Biochemist: The target is an acyl carrier protein from Actinomycetes: MANEKPSEAEILAGLAEIVEEVAGVEADEVTADKSFVDDLDIDSLSMVEIAVQAEDRFEVKIPDNELANLKTVGDAVSYVSKNA

The starting nanobody, numbered sequentially along the chain, is: QVQLVESGGSLVQPGGSLRLSCAASGRTLGILDMGWFRQAPGKEREFVAAIRWSDGKTNYADSAKGRFTLSRDNTKNTVYLQMNSLKPDDTAVYYCAAAQEVYEYGRPTLKFYWGQGTQVTVSS

The two are predicted to dock like this:
Amino acid sequence: MANEKPSEAEILAGLAEIVEEVAGVEADEVTADKSFVDDLDIDSLSMVEIAVQAEDRFEVKIPDNELANLKTVGDAVSYVSKNA
Amino acid sequence: QVQLVESGGSLVQPGGSLRLSCAASGRTLGILDMGWFRQAPGKEREFVAAIRWSDGKTNYADSAKGRFTLSRDNTKNTVYLQMNSLKPDDTAVYYCAAAQEVYEYGRPTLKFYWGQGTQVTVSS
Repeated sequence: MANEKPSEAEILAGLAEIVEEVAGVEADEVTADKSFVDDLDIDSLSMVEIAVQAEDRFEVKIPDNELANLKTVGDAVSYVSKNA
Repeated sequence: QVQLVESGGSLVQPGGSLRLSCAASGRTLGILDMGWFRQAPGKEREFVAAIRWSDGKTNYADSAKGRFTLSRDNTKNTVYLQMNSLKPDDTAVYYCAAAQEVYEYGRPTLKFYWGQGTQVTVSS
């Protein structure tokens, strides 16, 4: 049986855990309105690893060209929600 | 276009040290970050370390913290990975990576580049 689509709240929570693990940002600071680079101070290469872990956790594909368009946490939640 | 060339991979004994280099050449304007990933045989590529070009801020994977130090030479568009206290688990091909911001029709586009890799083997 295929997994049910995760809710946006579940996606946000999972992304927050991944961001904390990869970049050391407290999970409760990772909210939809935050920019990965400007607000959370995450470098672009760390975003590659965050994407890899998100792909595995949510069973989605995030090619490099799509990753470049995901500026805020909310952008990433939306993308995962639409593509999961 | 950015070309990345790694060097310094070698065979070393456990507990040893090694320094990897990566030089960026070509159209290097707009490089935001440079860093290292690695891939052991039969395993997925994993992040090792990155340095932000604007201010030198570094981020390390847990497996690298305390043992590896990433540094840069801005005048040569080069990053260095100093690897100390090497373990057999560090055996992998180490890939240099870079992220670059390029403007197309006034719009920023983010590009990623990868080197061909340098082999590090930690064995008795």

Structural biologist: All the structures and changes in binding here come from computation, not measurement.

Biochemist: What happens with R52K + N59K + L110S + F112L?

Structural biologist: Predicted affinity falls, and the binding mode is uncertain. In the starting binder, CDR2's R52 forms a salt bridge with target D41, while N59 hydrogen-bonds to target S46 and the V22 backbone. In CDR3, F112 rests against target L45, V48 and D64, and L110 grazes S44 and A68. With both polar and nonpolar contacts at stake, no single edit can be blamed.

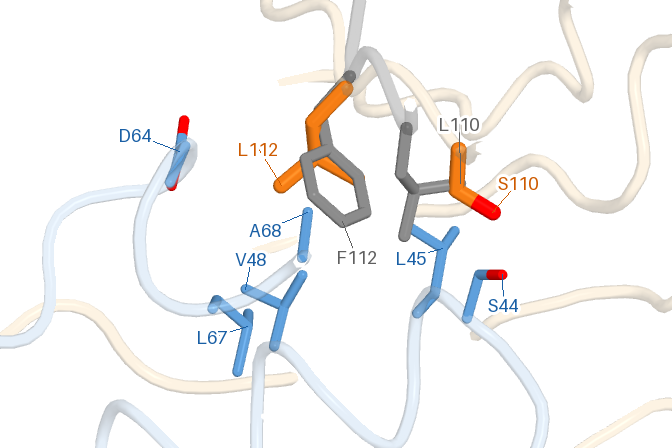
F112L and L110S near target S44, L45, V48, D64 and A68, with old side chains gray, new ones orange and target residues blue. Here and below, any dashes link polar atoms that lie close in one sampled model; the text follows the consensus of the predictions, so the two can differ.

Biochemist: And R52H + A98F, in CDR2 and CDR3?

Structural biologist: The predicted effect is strongly negative, with no reliable placement of the binder. Histidine is shorter than arginine and mostly neutral, so it may not sustain the salt bridge to target D41. Phenylalanine could also crowd the spot where binder A98 just brushes target L45.

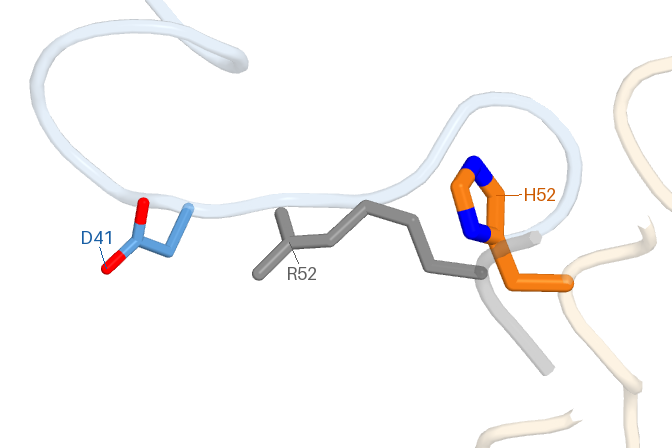
R52H beside target D41.

Biochemist: What about G30N + L32I, both in CDR1?

Structural biologist: Predicted affinity rises, so this becomes the baseline. The contacts don't explain why: binder position 30 has no consistent partner before or after, and I32 grazes target S44 as leucine did. Binder E44 even comes near the like-charged target D56. A change in loop shape is one possibility.

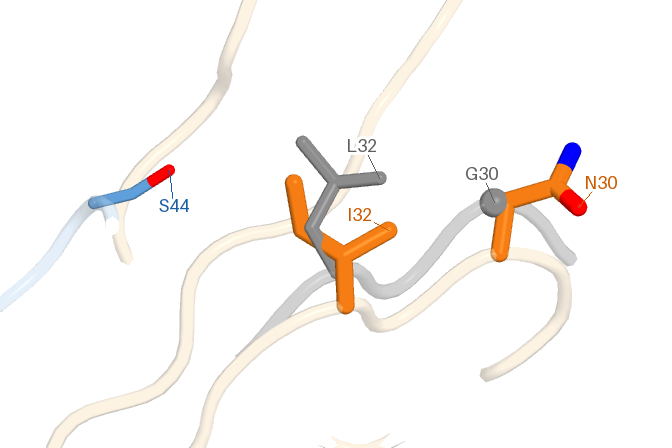
L32I and G30N with target S44.

Biochemist: How does D33N + A99S fare, in CDR1 and CDR3?

Structural biologist: It is predicted to destabilize the complex. Binder D33 hydrogen-bonds to the side chain and backbone of target S44, but lies close to the similarly charged D43. Asparagine removes that repulsion and keeps those bonds, and binder S99 turns a light touch on S44 into a hydrogen bond. However, N33 no longer packs against S44, and binder K57 loses its bond to the target D41 backbone, which may offset the gains.

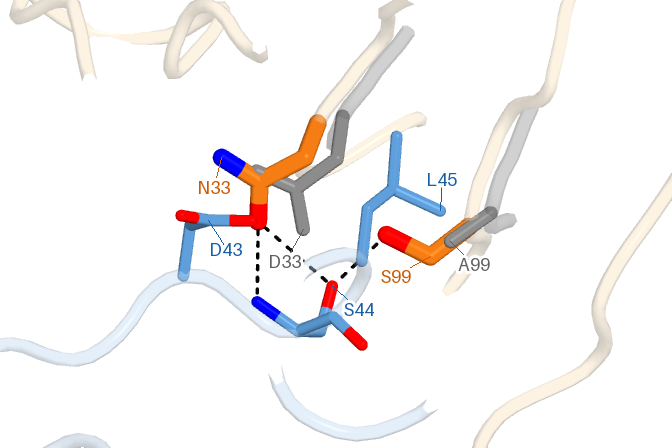
D33N and A99S around target D43, S44 and L45.

Biochemist: What do we get from N59L + L110V?

Structural biologist: A steep fall in predicted affinity, and no trustworthy pose. A leucine side chain cannot make binder N59's hydrogen bonds to target V22 and S46. That seems a likelier cost than shortening binder L110, which only skims target S44 and A68.

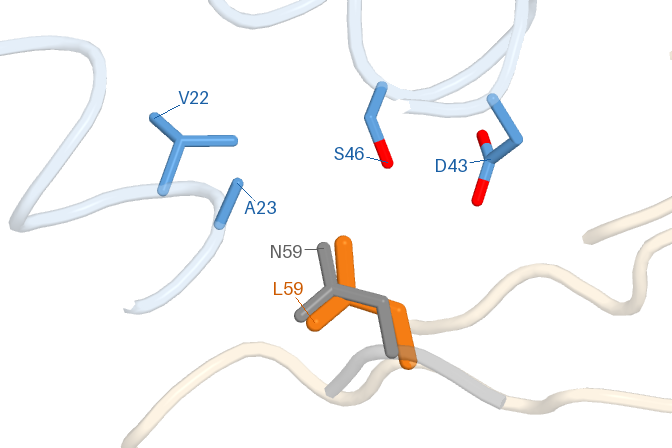
N59L near target V22, A23, D43 and S46.

Biochemist: And M34W + A97W, in CDR1 and CDR3?

Structural biologist: They are predicted to destabilize the complex severely, leaving its arrangement unclear. Binder A97 packs against target L45, and M34 lightly touches it. Tryptophans could fill the space that leucine needs or disturb the nanobody's own core.

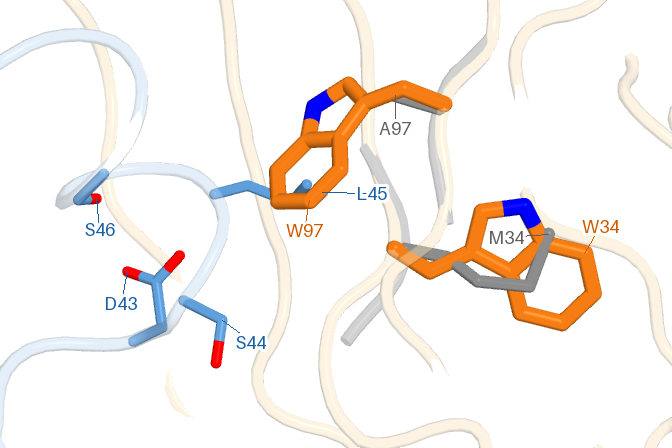
A97W and M34W, overlaid on the earlier design's pose, near target D43, S44, L45 and S46.

Biochemist: What does W53L + K111A do, in CDR2 and CDR3?

Structural biologist: The predicted effect is positive, and both edits enter the baseline. The binder sheds a large aromatic ring and a positive charge, but neither position holds a steady contact with the target before or after, so the contacts offer no explanation.

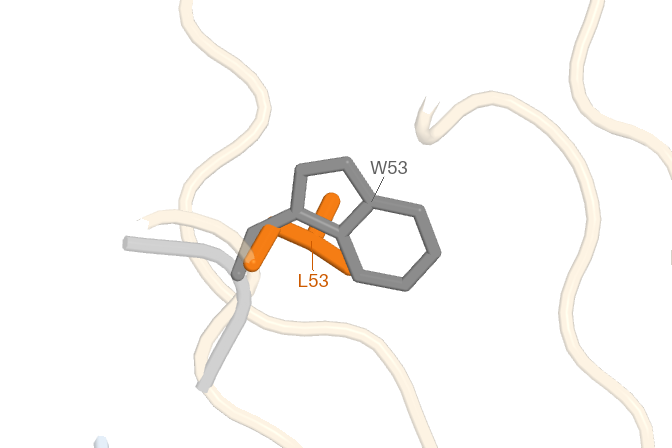
W53L, with no target residue close enough to draw.

Biochemist: How about G35Y + N59D + A97S + F112Q?

Structural biologist: Predicted affinity falls sharply, and the pose is unresolved. Binder G35 in CDR1, A97 and F112 all border target L45, so these edits bring bulk and polarity around a hydrophobic side chain. Aspartate at binder position 59 also lacks asparagine's hydrogen-bond donor and adds negative charge toward an acidic target. Any of these could contribute.

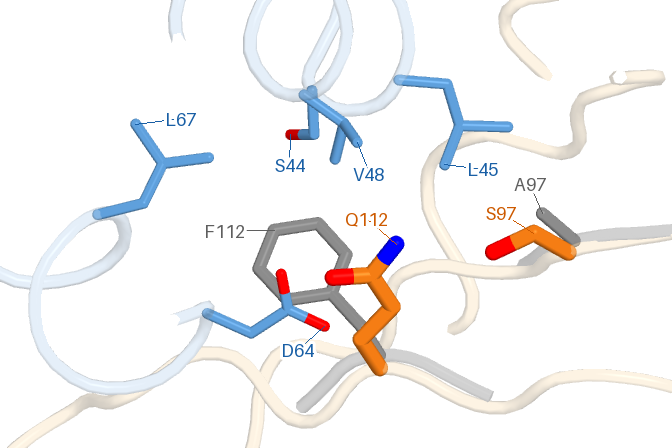
F112Q and A97S, overlaid on the earlier design's pose, near target S44, L45, V48 and D64.

Biochemist: And I32V + A50T, in CDR1 and CDR2?

Structural biologist: This candidate is predicted to destabilize the complex greatly. Yet binder T50 keeps alanine's packing against target L45 and adds hydrogen bonds to D43 and S46. Binder A99 now packs against L45 too, and V32 still brushes target S44. The contacts don't account for the loss, though burying a hydroxyl might cost more than its bonds repay.

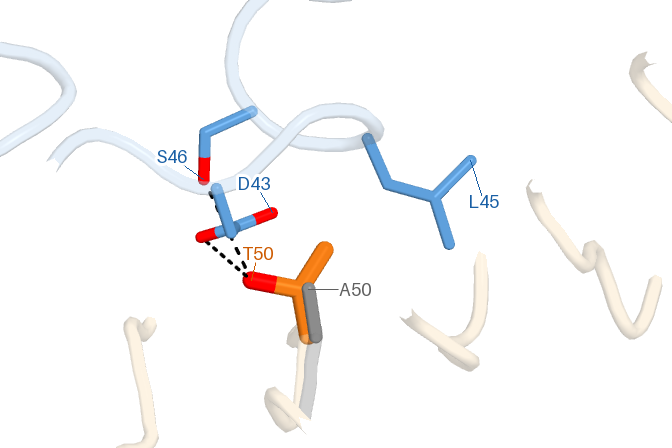
A50T among target D43, L45 and S46.

Biochemist: What about I32T + G35T, within CDR1?

Structural biologist: The predicted effect is very negative, without a dependable pose. Binder I32 only grazes target S44, and G35 only grazes L45. Still, glycine's lack of a side chain may leave room for L45 that threonine would take away.

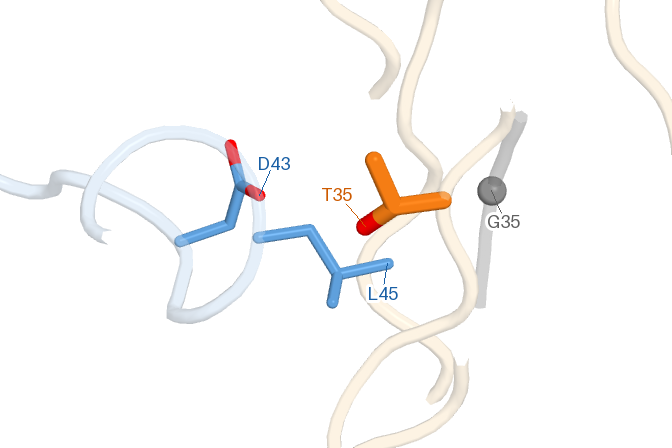
G35T, overlaid on the earlier design's pose, beside target D43 and L45.

Biochemist: What follows from A99R + T109I + L110M + F112W, all in CDR3?

Structural biologist: Predicted affinity falls a long way, and the binder's position is in doubt. Arginine might seem suited to an acidic target, but binder A99 sits by the uncharged target S44 and L45. Tryptophan may overfill the space where binder F112 meets S44, L45, V48 and D64. Binder T109 and L110 had only glancing contacts, including with target A68.

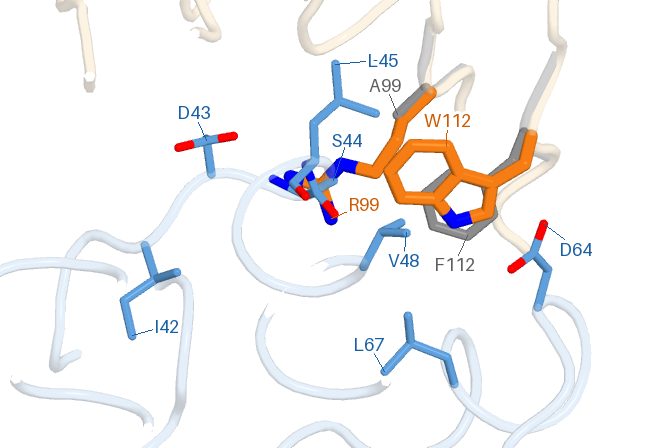
F112W and A99R, overlaid on the earlier design's pose, near target D43, S44, L45, V48 and D64.

Biochemist: And Y103I + A111K, also in CDR3?

Structural biologist: Predicted affinity is essentially unchanged, and the baseline stays. Neither binder position engages the target consistently with either side chain. Restoring K111 has no evident cost here, which hints that W53L mattered more in the earlier pair, though Y103I could mask an effect.

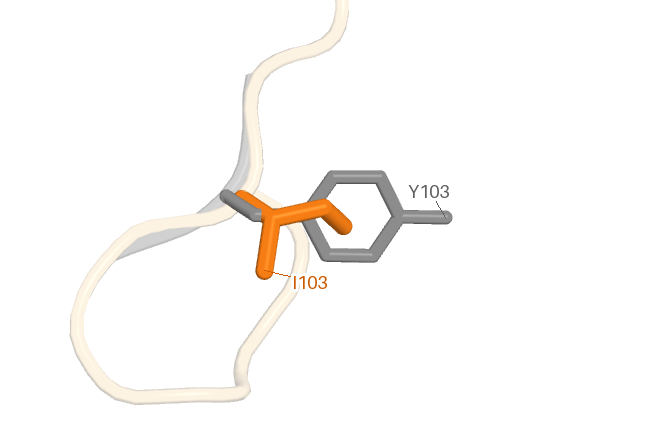
Y103I, with no target residue within drawing range.

Biochemist: How does A98N + F112L turn out?

Structural biologist: It is predicted to be highly destabilizing, with no clear binding mode. Leucine is hydrophobic but lacks the broad ring that binder F112 lays against target L45 and V48. Asparagine puts a larger, polar group where binder A98 skims L45. Either could spoil the fit.

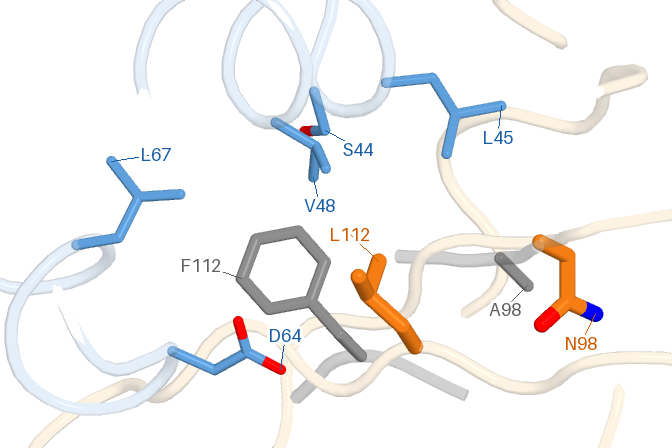
F112L and A98N near target S44, L45, V48 and D64.

Biochemist: What about P108G + F112Y, in CDR3?

Structural biologist: The predicted effect is about neutral, so the baseline holds. Binder Y112 keeps phenylalanine's packing against target S44, L45, V48 and D64, suggesting that a ring of this size fits even with a hydroxyl. Binder G108 brushes target K71, whereas proline had no steady contact.

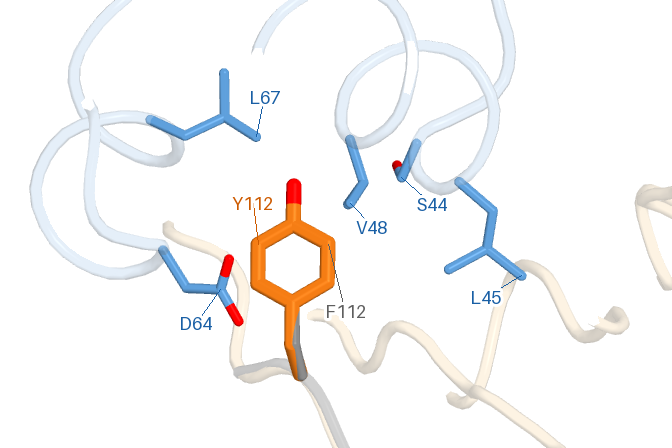
F112Y against target S44, L45, V48 and D64.

Biochemist: And S54R + D55T + Y103L + E104L, across CDR2 and CDR3?

Structural biologist: They are predicted to stabilize the complex, and all are carried forward. None of these positions has a lasting target contact before or after. Elsewhere, binder F47 gains packing against target S46, binder R52 against target D43, and binder D33's charge is no longer close to D43's. Removing two acids and adding arginine may suit this negatively charged target, but no edit is isolated.

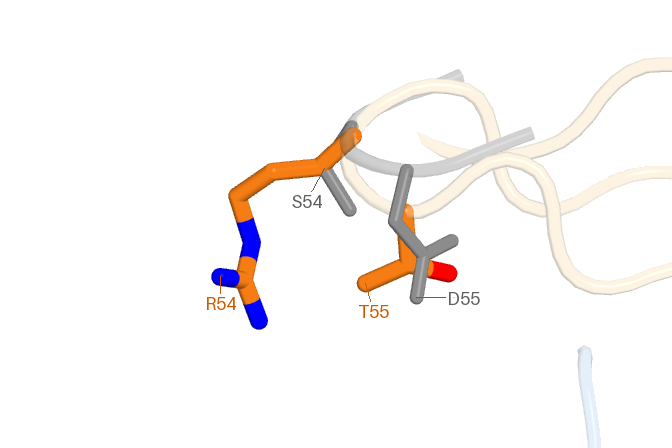
S54R and D55T, with no target residue near enough to show.

Biochemist: What happens with I32H + R52M?

Structural biologist: Predicted affinity falls heavily. Binder M52 still lies against target D43, but being uncharged it loses the salt bridge to D41, suggesting that packing alone is not enough there. Binder H32 also gives up isoleucine's faint contact with target S44, and may share the blame.

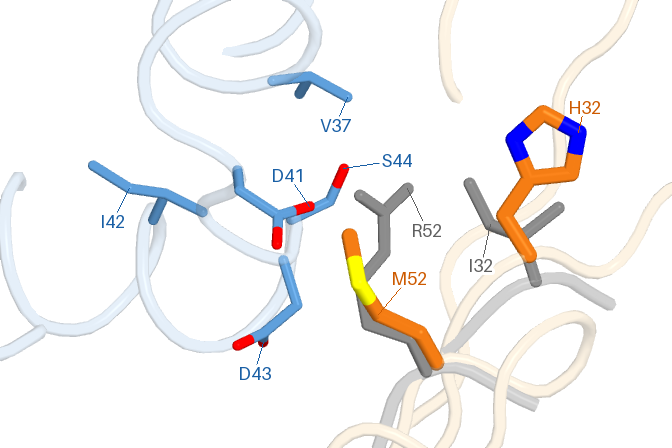
R52M and I32H near target D41, D43 and S44.

Biochemist: And A50S + N59L, both in CDR2?

Structural biologist: The pair has a large negative predicted effect. Binder L59 trades the hydrogen bonds to target V22 and S46 for packing against A23. Binder S50 keeps touching target L45 and hydrogen-bonds to D43. Meanwhile, the binder's framework F47 loses its packing against L45 and S46, and binder D33's charge approaches target D43 again. As with A50T, a new hydrogen bond does not ensure a gain.

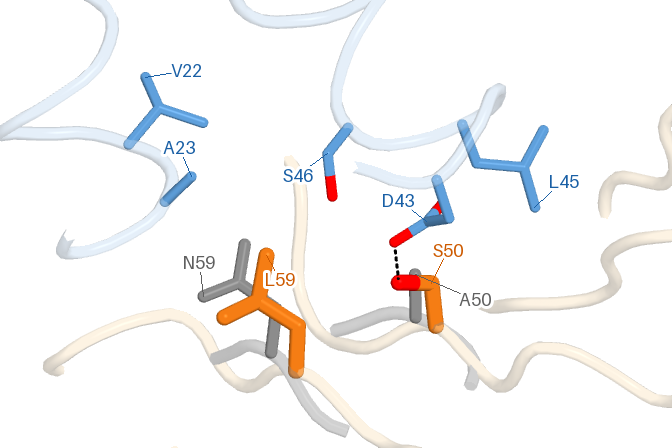
N59L and A50S near target V22, A23, D43, L45 and S46.

Biochemist: How about R52G + F112L?

Structural biologist: Predicted affinity falls drastically, and no pose is convincing. Glycine removes the binder side chain that pairs with target D41 and rests on D43, while leucine replaces the ring against target L45 and V48. Both sides of the interface probably suffer.

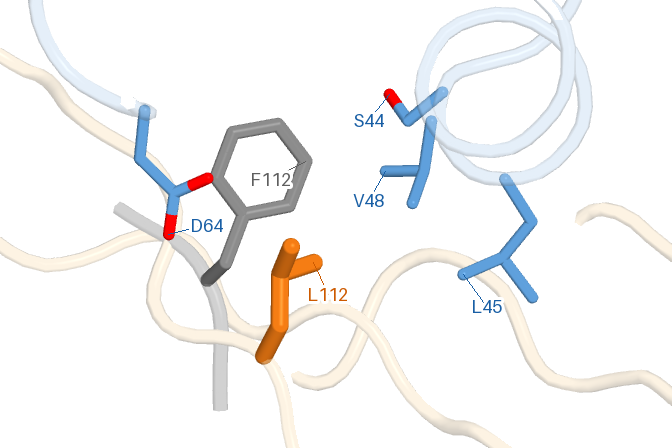
F112L near target S44, L45, V48 and D64.

Biochemist: And I32A + D33N, in CDR1?

Structural biologist: These are predicted to destabilize the complex markedly, with an uncertain pose. Asparagine kept binder D33's hydrogen bonds to target S44 earlier, but a carboxylate may accept them more strongly. Trimming binder I32, which only skims S44, might also loosen the loop that presents them.

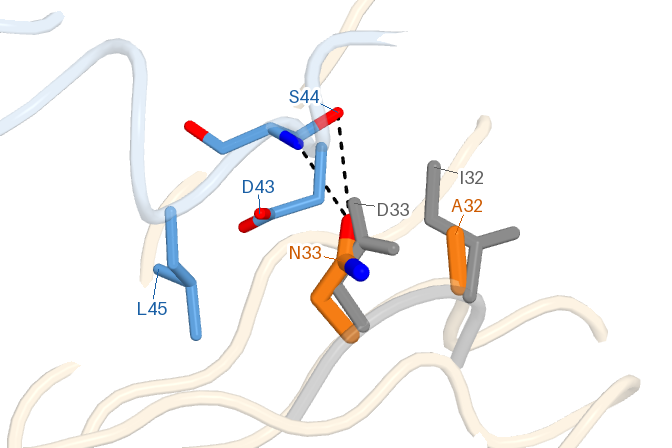
D33N and I32A near target D43, S44 and L45.

Biochemist: Which design is best overall?

Structural biologist: The one carrying G30N + L32I + W53L + S54R + D55T + Y103L + E104L + K111A. Its predicted affinity is far above the start's, with moderate confidence in the modelled interface. Its sequence is: QVQLVESGGSLVQPGGSLRLSCAASGRTLNIIDMGWFRQAPGKEREFVAAIRLRTGKTNYADSAKGRFTLSRDNTKNTVYLQMNSLKPDDTAVYYCAAAQEVLLYGRPTLAFYWGQGTQVTVSS

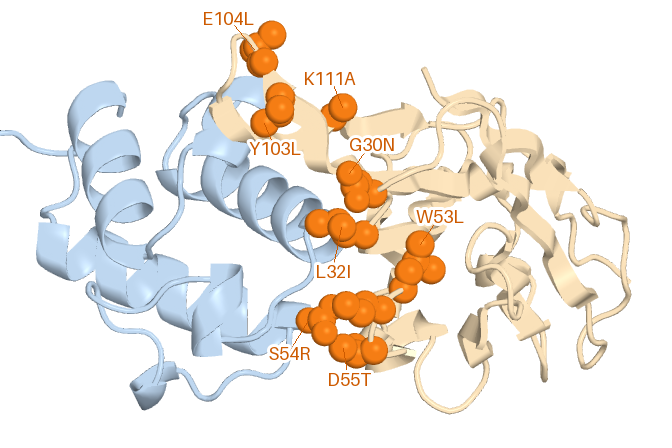
The final complex, with the target pale blue, the binder pale orange and side chains that differ from the start as orange spheres.

Biochemist: So what does this target want from a binder?

Structural biologist: The predictions favor a hydrophobic cradle for the target's helical L45 and V48. The binder's framework F37, F47 and W114 supply it, along with phenylalanine or tyrosine at 112 and small A50 and A97. Around it, they favor binder R52 and K57 pairing with the target's loop residue D41, binder D33 hydrogen-bonding to target S44, and binder N59 bonding to target S46 and the V22 backbone.

They disfavor candidates that add bulk or polarity around target L45, at binder positions 35, 50 and 97 to 99, or that replace I32, D33, R52 or N59, although edits always came in groups. The predicted gains came from loop positions with little or no target contact, so the predictions favor preserving the central contacts and varying their surroundings, possibly with less negative charge.